Substitutions in an antibody Fv against an Enterobacterales prophage protein

The surface that this antibody covered was mostly helical. One helix of the target, a prophage protein from Enterobacterales, presented small hydrophobic side chains followed by a lysine. A threonine-rich loop led from there to another helical stretch bearing aspartates. The structures described here were all predicted, and the binding outcomes were inferred from them without any measurement.

Target sequence: MRKEKCLEDAMNQVLQAQAVLSVWLKTTTTDDGDVPDMIDAVMTILNGAADVIAEHIPTGAGAENE

Starting Fv, heavy (VH) and light (VL) domains: VH: QVQLVQSGGGVVQPGRSLKLSCLASGYISDFSIINWVKQRPGRGLEWIGRILLILDTTHYNQDFKDRFTISRDKSKNTLYLQMNSLRPEDTAVYYCAREFLNSADDWGQGTLVTVSS VL: DIQMTQSPSTLSASVGDRVTITCKASENVYSYLSWYQQKPGKAPKLLIYGASNLQTGVPSRFSGSGSGTDFTLTISSLQPDDFATYYCGQDYGSLSTFGQGTKVEVK

This is the structural model for those sequences.
Amino acid sequence: MRKEKCLEDAMNQVLQAQAVLSVWLKTTTTDDGDVPDMIDAVMTILNGAADVIAEHIPTGAGAENE
Amino acid sequence: QVQLVQSGGGVVQPGRSLKLSCLASGYISDFSIINWVKQRPGRGLEWIGRILLILDTTHYNQDFKDRFTISRDKSKNTLYLQMNSLRPEDTAVYYCAREFLNSADDWGQGTLVTVSS
Amino acid sequence: DIQMTQSPSTLSASVGDRVTITCKASENVYSYLSWYQQKPGKAPKLLIYGASNLQTGVPSRFSGSGSGTDFTLTISSLQPDDFATYYCGQDYGSLSTFGQGTKVEVK
Repeated sequence: MRKEKCLEDAMNQVLQAQAVLSVWLKTTTTDDGDVPDMIDAVMTILNGAADVIAEHIPTGAGAENE
Repeated sequence: QVQLVQSGGGVVQPGRSLKLSCLASGYISDFSIINWVKQRPGRGLEWIGRILLILDTTHYNQDFKDRFTISRDKSKNTLYLQMNSLRPEDTAVYYCAREFLNSADDWGQGTLVTVSS
Repeated sequence: DIQMTQSPSTLSASVGDRVTITCKASENVYSYLSWYQQKPGKAPKLLIYGASNLQTGVPSRFSGSGSGTDFTLTISSLQPDDFATYYCGQDYGSLSTFGQGTKVEVK
């Protein structure tokens, strides 16, 4: 049975959101108005979040045992 | 982690065509972007274009757009650079590079193309 | 097209020196700038992405800074392995461009 989302799952979801925004930004042109700036604003908001989550994932073999 | 193994280079006459291959060995995320980069002997890096794997769309440096085409065969996990109407100034090493989350740390070994009479 | 201008084109340095390479964009690229190292006969190697993020496996003597149009790569104490050519590359929007490169060579 699959357990609820763990810190690794949350970290990966943040990375996936950043990946979507990164690809989206590359599809933008000057015809897209403020869209590139809005994408960058969200990328700026997310910057470092996955790293902070990663710092709180237990290191070592026994950290997640119940 | 992906290894990019390049092939398809060689010596060709001006005006001819050549198709370079970039085999992705290992897992490659649909959100990856494959870039093609040119480097003439003793010169700097020049971006040719890219393919956005999730969208299956391409973008090109204007200098190459009329002669070079980027494509993918998903079933073979291979990216291609089709080069048409080759000129002597196309003599270069050509790289494919995988980018994910603005991190292009997976580069192929490079393929030498020599265009000479 | 966004042009990237690196300075200097060539830099002579000794082991232990602090090395600074700059990259200037012709338009705002926010923080969508990467730094690459290349040695003769080898593919480029990513050092810094997102202007300031150190790539996994890259020594901490490398650091990046800047945003917008002005960016800097710093090597705090040059090592023998660091003699190479360095490129910046911007990746804002649908087109990418590289700087012309900076060769760091033995003084």

Residues are numbered sequentially along each chain, not by an antibody numbering scheme. Antibody residues are marked heavy or light, and residues without a chain label belong to the target.

In the starting model, the heavy chain covered Q18, A19, V20 and V23, while the light chain covered L25, D37 and D40. The two chains met around K26, which formed salt bridges with heavy E99 and light D91. Each variant was built on the best design available at the time, called the reference, and compared with it.

1. Heavy L55→P with light Y32→L seemed, in the prediction, to diminish affinity. In the reference, heavy L55 in CDR-H2 rested against V23, while light Y32 in CDR-L1 lay against L25 and D40 and hydrogen-bonded to the latter. The variant could not be placed reliably on the target, so its contacts were unknown. Proline restricts the backbone, and leucine lacks both the flat ring and the hydroxyl of tyrosine. Either change could have been responsible, and the starting design remained the reference.

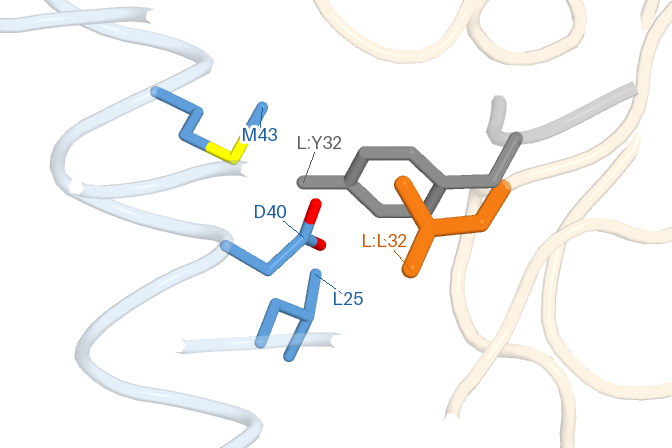
Light Y32→L near target L25, D40 and M43, with the old side chain in gray, the new one in orange and target residues in blue. Here and below, any dashes link polar atoms that lie close in one sampled model; the discussion ignores those that don't recur across predictions.

2. The predicted outcome of heavy L55→F was no real change in binding. Phenylalanine kept the contact with V23 and extended to T27. Elsewhere, heavy L101 lost contact with A19, and heavy R50 came close to the like-charged K26. The site evidently had room for a larger hydrophobic side chain, although these shifts may have offset any benefit. Leucine was retained.

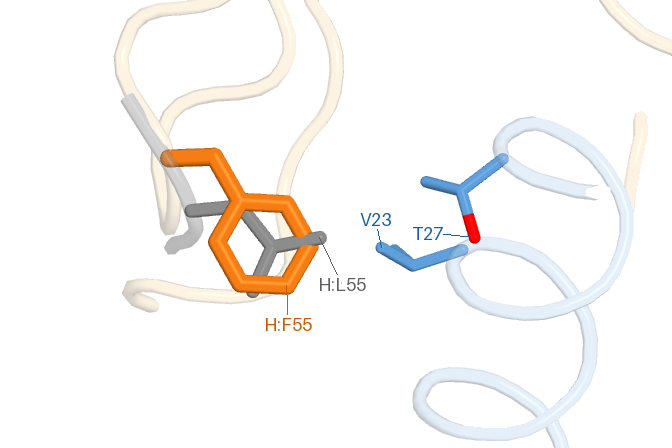
Heavy L55→F beside target V23 and T27.

3. With light Y30→R in place, binding was predicted to be stronger than for the reference. The tyrosine, in CDR-L1, had hydrogen-bonded to D37 and leaned against D40. Arginine stayed against D40 and turned the D37 interaction into a salt bridge, while heavy L52 gained contact with K26. A long, positively charged side chain complements neighboring carboxylates, which probably explained the gain. This variant became the reference.

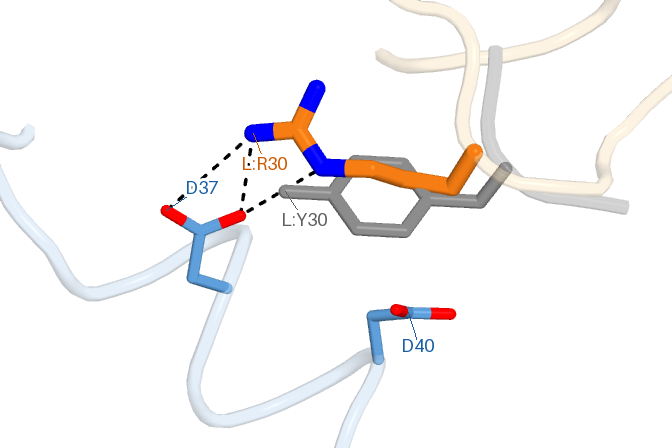
Light Y30→R with target D37 and D40.

4. For heavy F31→Y with heavy R50→M, predicted affinity was essentially unaltered. In CDR-H1, tyrosine covered A19, V20 and V23 just as phenylalanine had. In CDR-H2, methionine lay against K26 as arginine had, so that contact did not appear to need a charge. Nearby, heavy L52 shifted from K26 to V23, light Y92 reached P36, and light S94 gained a backbone hydrogen bond with K26. These adjustments brought no net advantage, and neither substitution was kept.

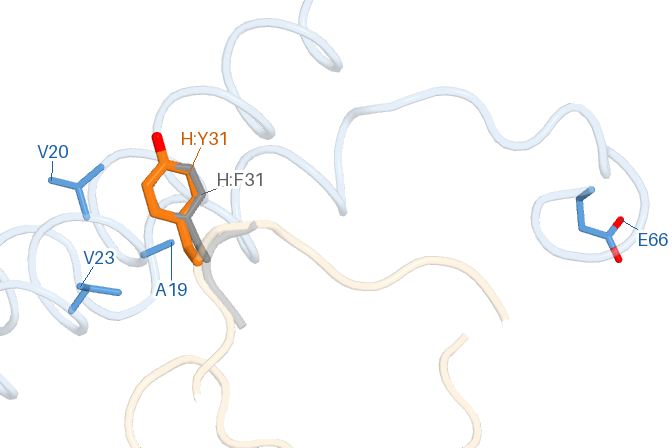
Heavy F31→Y with target A19, V20 and V23.

5. Light D91→T appeared to leave the computed affinity intact. The aspartate in CDR-L3 had formed a salt bridge with K26, whereas threonine engaged the same lysine through hydrogen bonding, partly involving backbone. Heavy L52 also lost contact with K26. A neutral polar partner was apparently sufficient here, perhaps because heavy E99 still supplied a countercharge. The reference kept its aspartate.

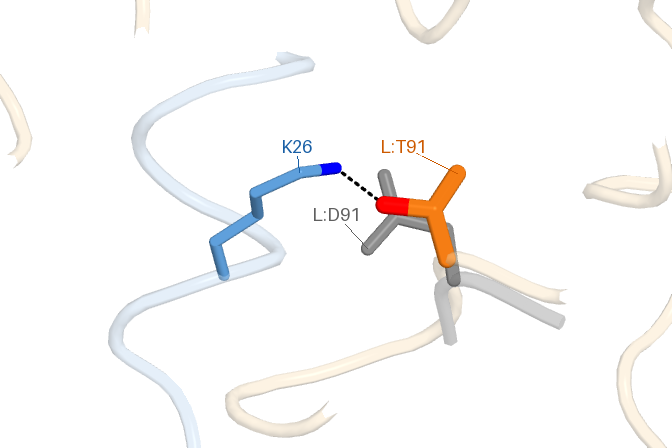
Light D91→T next to target K26.

6. The outcome of heavy L52→Y with light Y92→S was a large predicted loss of binding. Heavy L52 in CDR-H2 had rested against K26, and light Y92 in CDR-L3 against L25. No dependable bound arrangement emerged for the variant. The bulkier heavy residue may have crowded the lysine, or the small serine may have left L25 uncovered, but the pair did not distinguish these possibilities. Both substitutions were discarded.

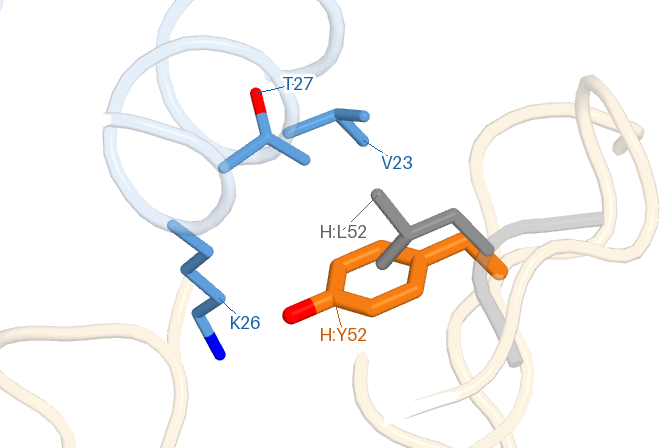
Heavy L52→Y near target V23, K26 and T27.

7. With light G93→R and light S94→D in place, modelled binding was stronger than for the reference. Glycine in CDR-L3 had only grazed L25, K26 and T28, whereas arginine lay along T28, T29 and P36. Aspartate preserved the serine's backbone-to-backbone hydrogen bond with T28 and added contact with T28 and T29. Light Y92 also reached P36, while heavy L55 lost contact with V23. Neither new charge formed a salt bridge with the target, so fuller coverage of the threonine-rich loop was the likelier explanation. Both substitutions entered the reference, with their separate contributions unresolved.

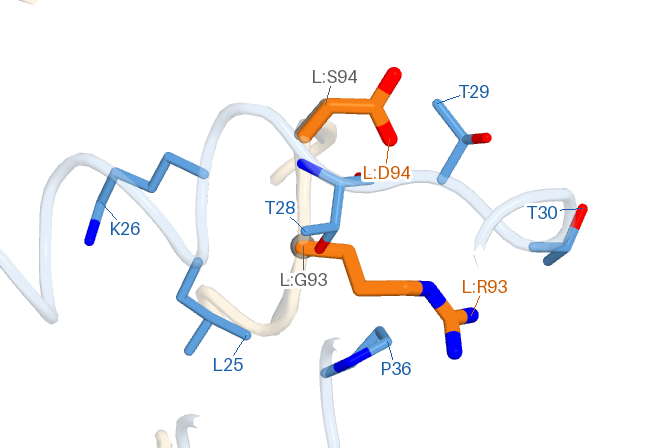
Light G93→R and light S94→D with target L25, K26, T28, T29, T30 and P36.

8. Light Y92→W improved the predicted affinity. Tyrosine had contacted L25 and P36 and hydrogen-bonded to D37. Tryptophan gave up that bond but spread across L25, P36, D37 and D40. Its broader ring system bridged residues from both helical stretches, which suggested that covering surface mattered more here than the hydroxyl did. The substitution was carried forward.

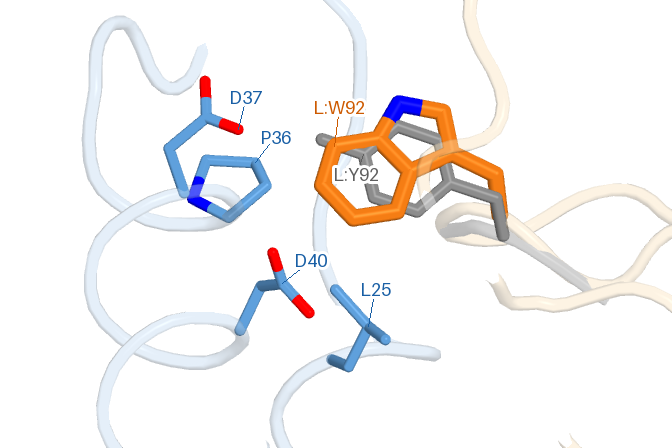
Light Y92→W with target L25, P36, D37 and D40.

9. Heavy F31→L together with heavy L101→F seemed to enhance affinity in the model. At heavy position 31, leucine kept A19 and V20 and exchanged V23 for Q16. In CDR-H3, phenylalanine kept the old leucine's contacts with Q18 and A19 and also reached M43. Heavy L52 gained contact with V23 and light N53 formed a hydrogen bond to N47, while heavy N102 lost its hydrogen bonds to S22 and K26. The gain may have reflected a better overall fit along the helix, but it could not be assigned to either substitution. The pair was adopted into the reference.

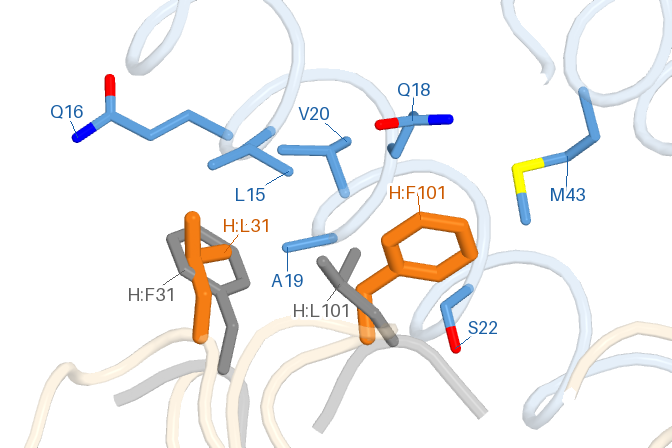
Heavy L101→F and heavy F31→L with target L15, Q16, Q18, A19, V20, S22 and M43.

10. The computed outcome of light W92→Y with light R93→G, both returns to starting residues, was a large loss of binding. Tyrosine kept L25 and P36 but did not cover D37 and D40 as tryptophan had. Arginine had stretched along T28, T29, T30 and P36, whereas glycine made only glancing contact with L25, K26 and T28. Light D94 also drew away from T28, and heavy L52 from V23. A regained salt bridge between light D91 and K26 did not compensate. The result fitted the idea that CDR-L3 needed bulk at this site, and the reference was unchanged.

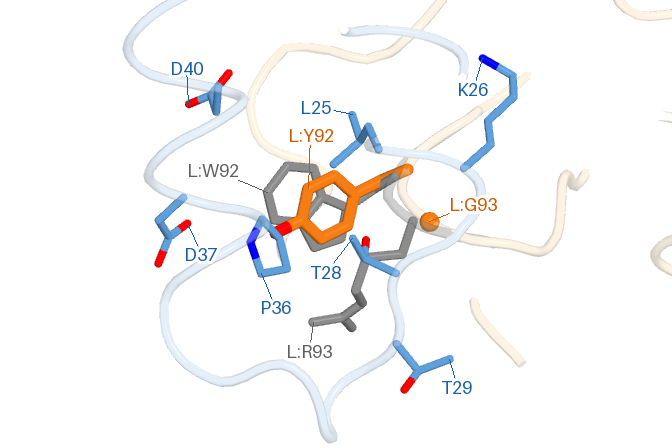
Light W92→Y and light R93→G with target L25, K26, T28, T29, P36, D37 and D40.

11. With light W92→G in place, binding was expected to be far weaker than for the reference. Where tryptophan had spanned L25, P36, D37 and D40, glycine scarcely reached L25. The neighboring light R93 lost T28 and T29, and heavy L52 lost K26. Contacts gained by heavy F100 with L15 and light R30 with P36, along with the light D91 salt bridge to K26, did not make up the difference. This single substitution isolated light position 92, whose ring probably both covered the target and steadied the surrounding loop. Tryptophan was retained.

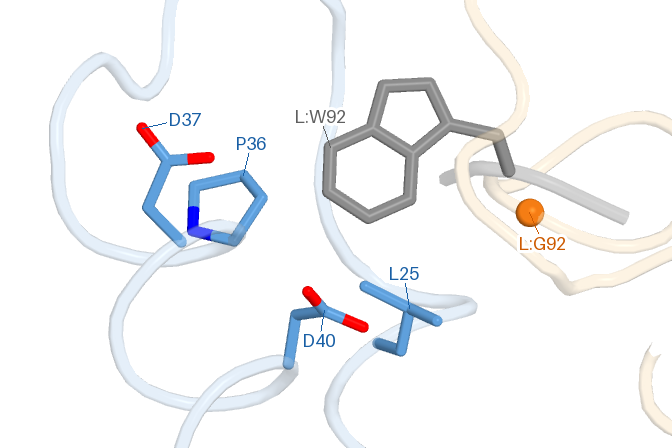
Light W92→G with target L25, P36, D37 and D40.

12. For light Y49→E, the modelled affinity was about the same as before. This framework tyrosine had only brushed D51, and glutamate made no consistent contact with the target. A negative charge near an aspartate might have been repulsive, but the position was apparently too peripheral for that to matter. The substitution was not kept.

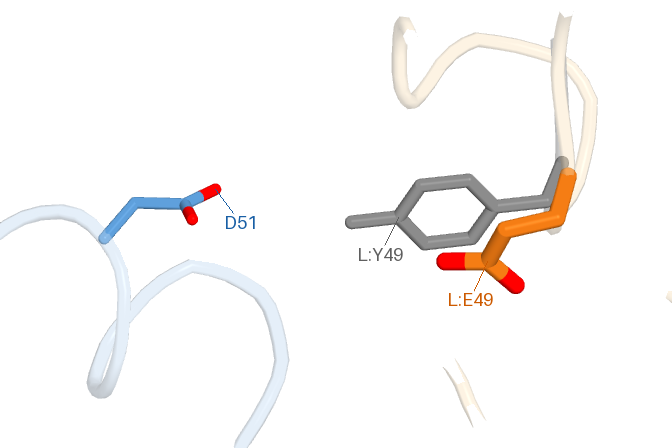
Light Y49→E near target D51.

13. Light Y32→F seemed to leave predicted affinity intact. Removing the hydroxyl eliminated the hydrogen bond to D40, but the ring stayed against L25 and D40 and also met M43. Heavy F100 gained L15, while heavy F101 lost M43 and light W92 lost D40. The hydrogen bond therefore looked dispensable when the ring was preserved. The ring itself may have mattered, although leucine in variant 1 had been tested only alongside another substitution. Tyrosine stayed in the reference.

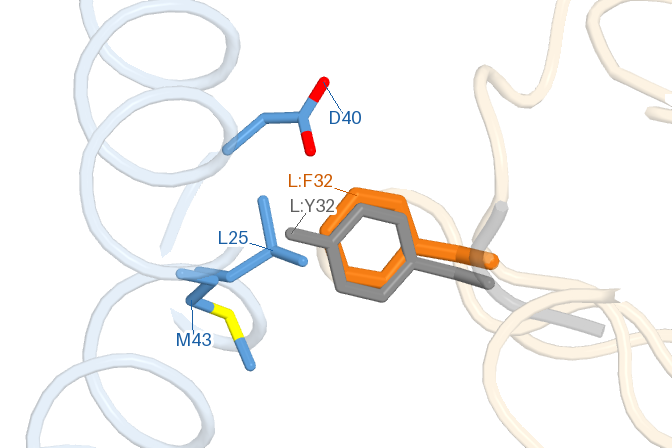
Light Y32→F with target L25, D40 and M43.

14. The expected outcome of heavy F101→Y was no appreciable change in binding. Both rings lay against Q18 and A19, but tyrosine touched L15 in place of M43. The added hydroxyl formed no hydrogen bond with the target, and the exchange of one hydrophobic neighbor for another appeared to make little difference. Phenylalanine was retained.

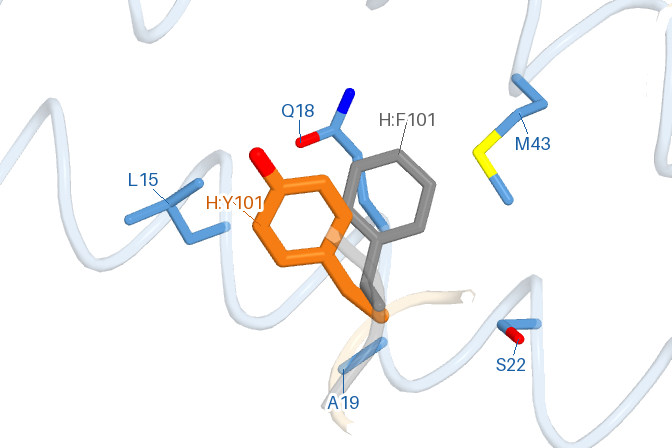
Heavy F101→Y with target L15, Q18, A19, S22 and M43.

15. With heavy F101→S in place, computed binding was about the same as for the reference. Serine remained against Q18 and A19 but fell short of M43. Since even this small polar residue was tolerated, neither an aromatic ring nor its contact with M43 appeared necessary. That argued against crediting the gain in variant 9 to the phenylalanine ring alone. The reference was unchanged.

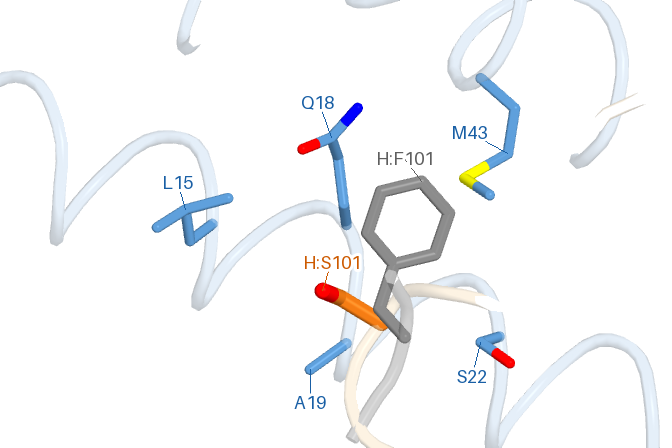
Heavy F101→S with target L15, Q18, A19, S22 and M43.

The best design overall was variant 9, which carried heavy F31→L and L101→F together with light Y30→R, Y92→W, G93→R and S94→D. It was predicted to bind far better than the starting Fv, and its interface was modelled with confidence.

Final sequence: VH: QVQLVQSGGGVVQPGRSLKLSCLASGYISDLSIINWVKQRPGRGLEWIGRILLILDTTHYNQDFKDRFTISRDKSKNTLYLQMNSLRPEDTAVYYCAREFFNSADDWGQGTLVTVSS VL: DIQMTQSPSTLSASVGDRVTITCKASENVRSYLSWYQQKPGKAPKLLIYGASNLQTGVPSRFSGSGSGTDFTLTISSLQPDDFATYYCGQDWRDLSTFGQGTKVEVK

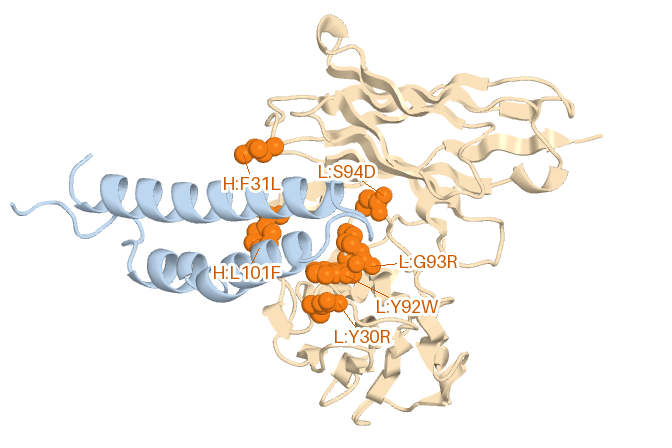
The whole final complex, with the target in pale blue, the antibody in pale orange and side chains that differ from the start as orange spheres.

The predictions favored, most clearly, a large aromatic residue at light position 92 to span L25, P36, D37 and D40, with tryptophan ahead of tyrosine. They also favored a positive side chain at light position 30 to pair with D37, and arginine and aspartate together at light positions 93 and 94 to cover the loop from T28 to T30. Either tyrosine or phenylalanine served at light position 32.

On the heavy side, the favored design placed hydrophobic residues at positions 31, 52, 55 and 100 over A19, V20 and V23, and kept heavy E99 paired with K26. Heavy positions 33, 99 and 100 were never varied, so their roles rested on modelled contacts alone. Heavy position 101 and light positions 49 and 91 tolerated quite different side chains.

The predictions argued most strongly against shrinking light position 92, alone or together with 93. Proline at heavy 55, tyrosine at heavy 52 and leucine at light 32 also warranted caution, although each appeared only in a pair of substitutions that lowered predicted binding.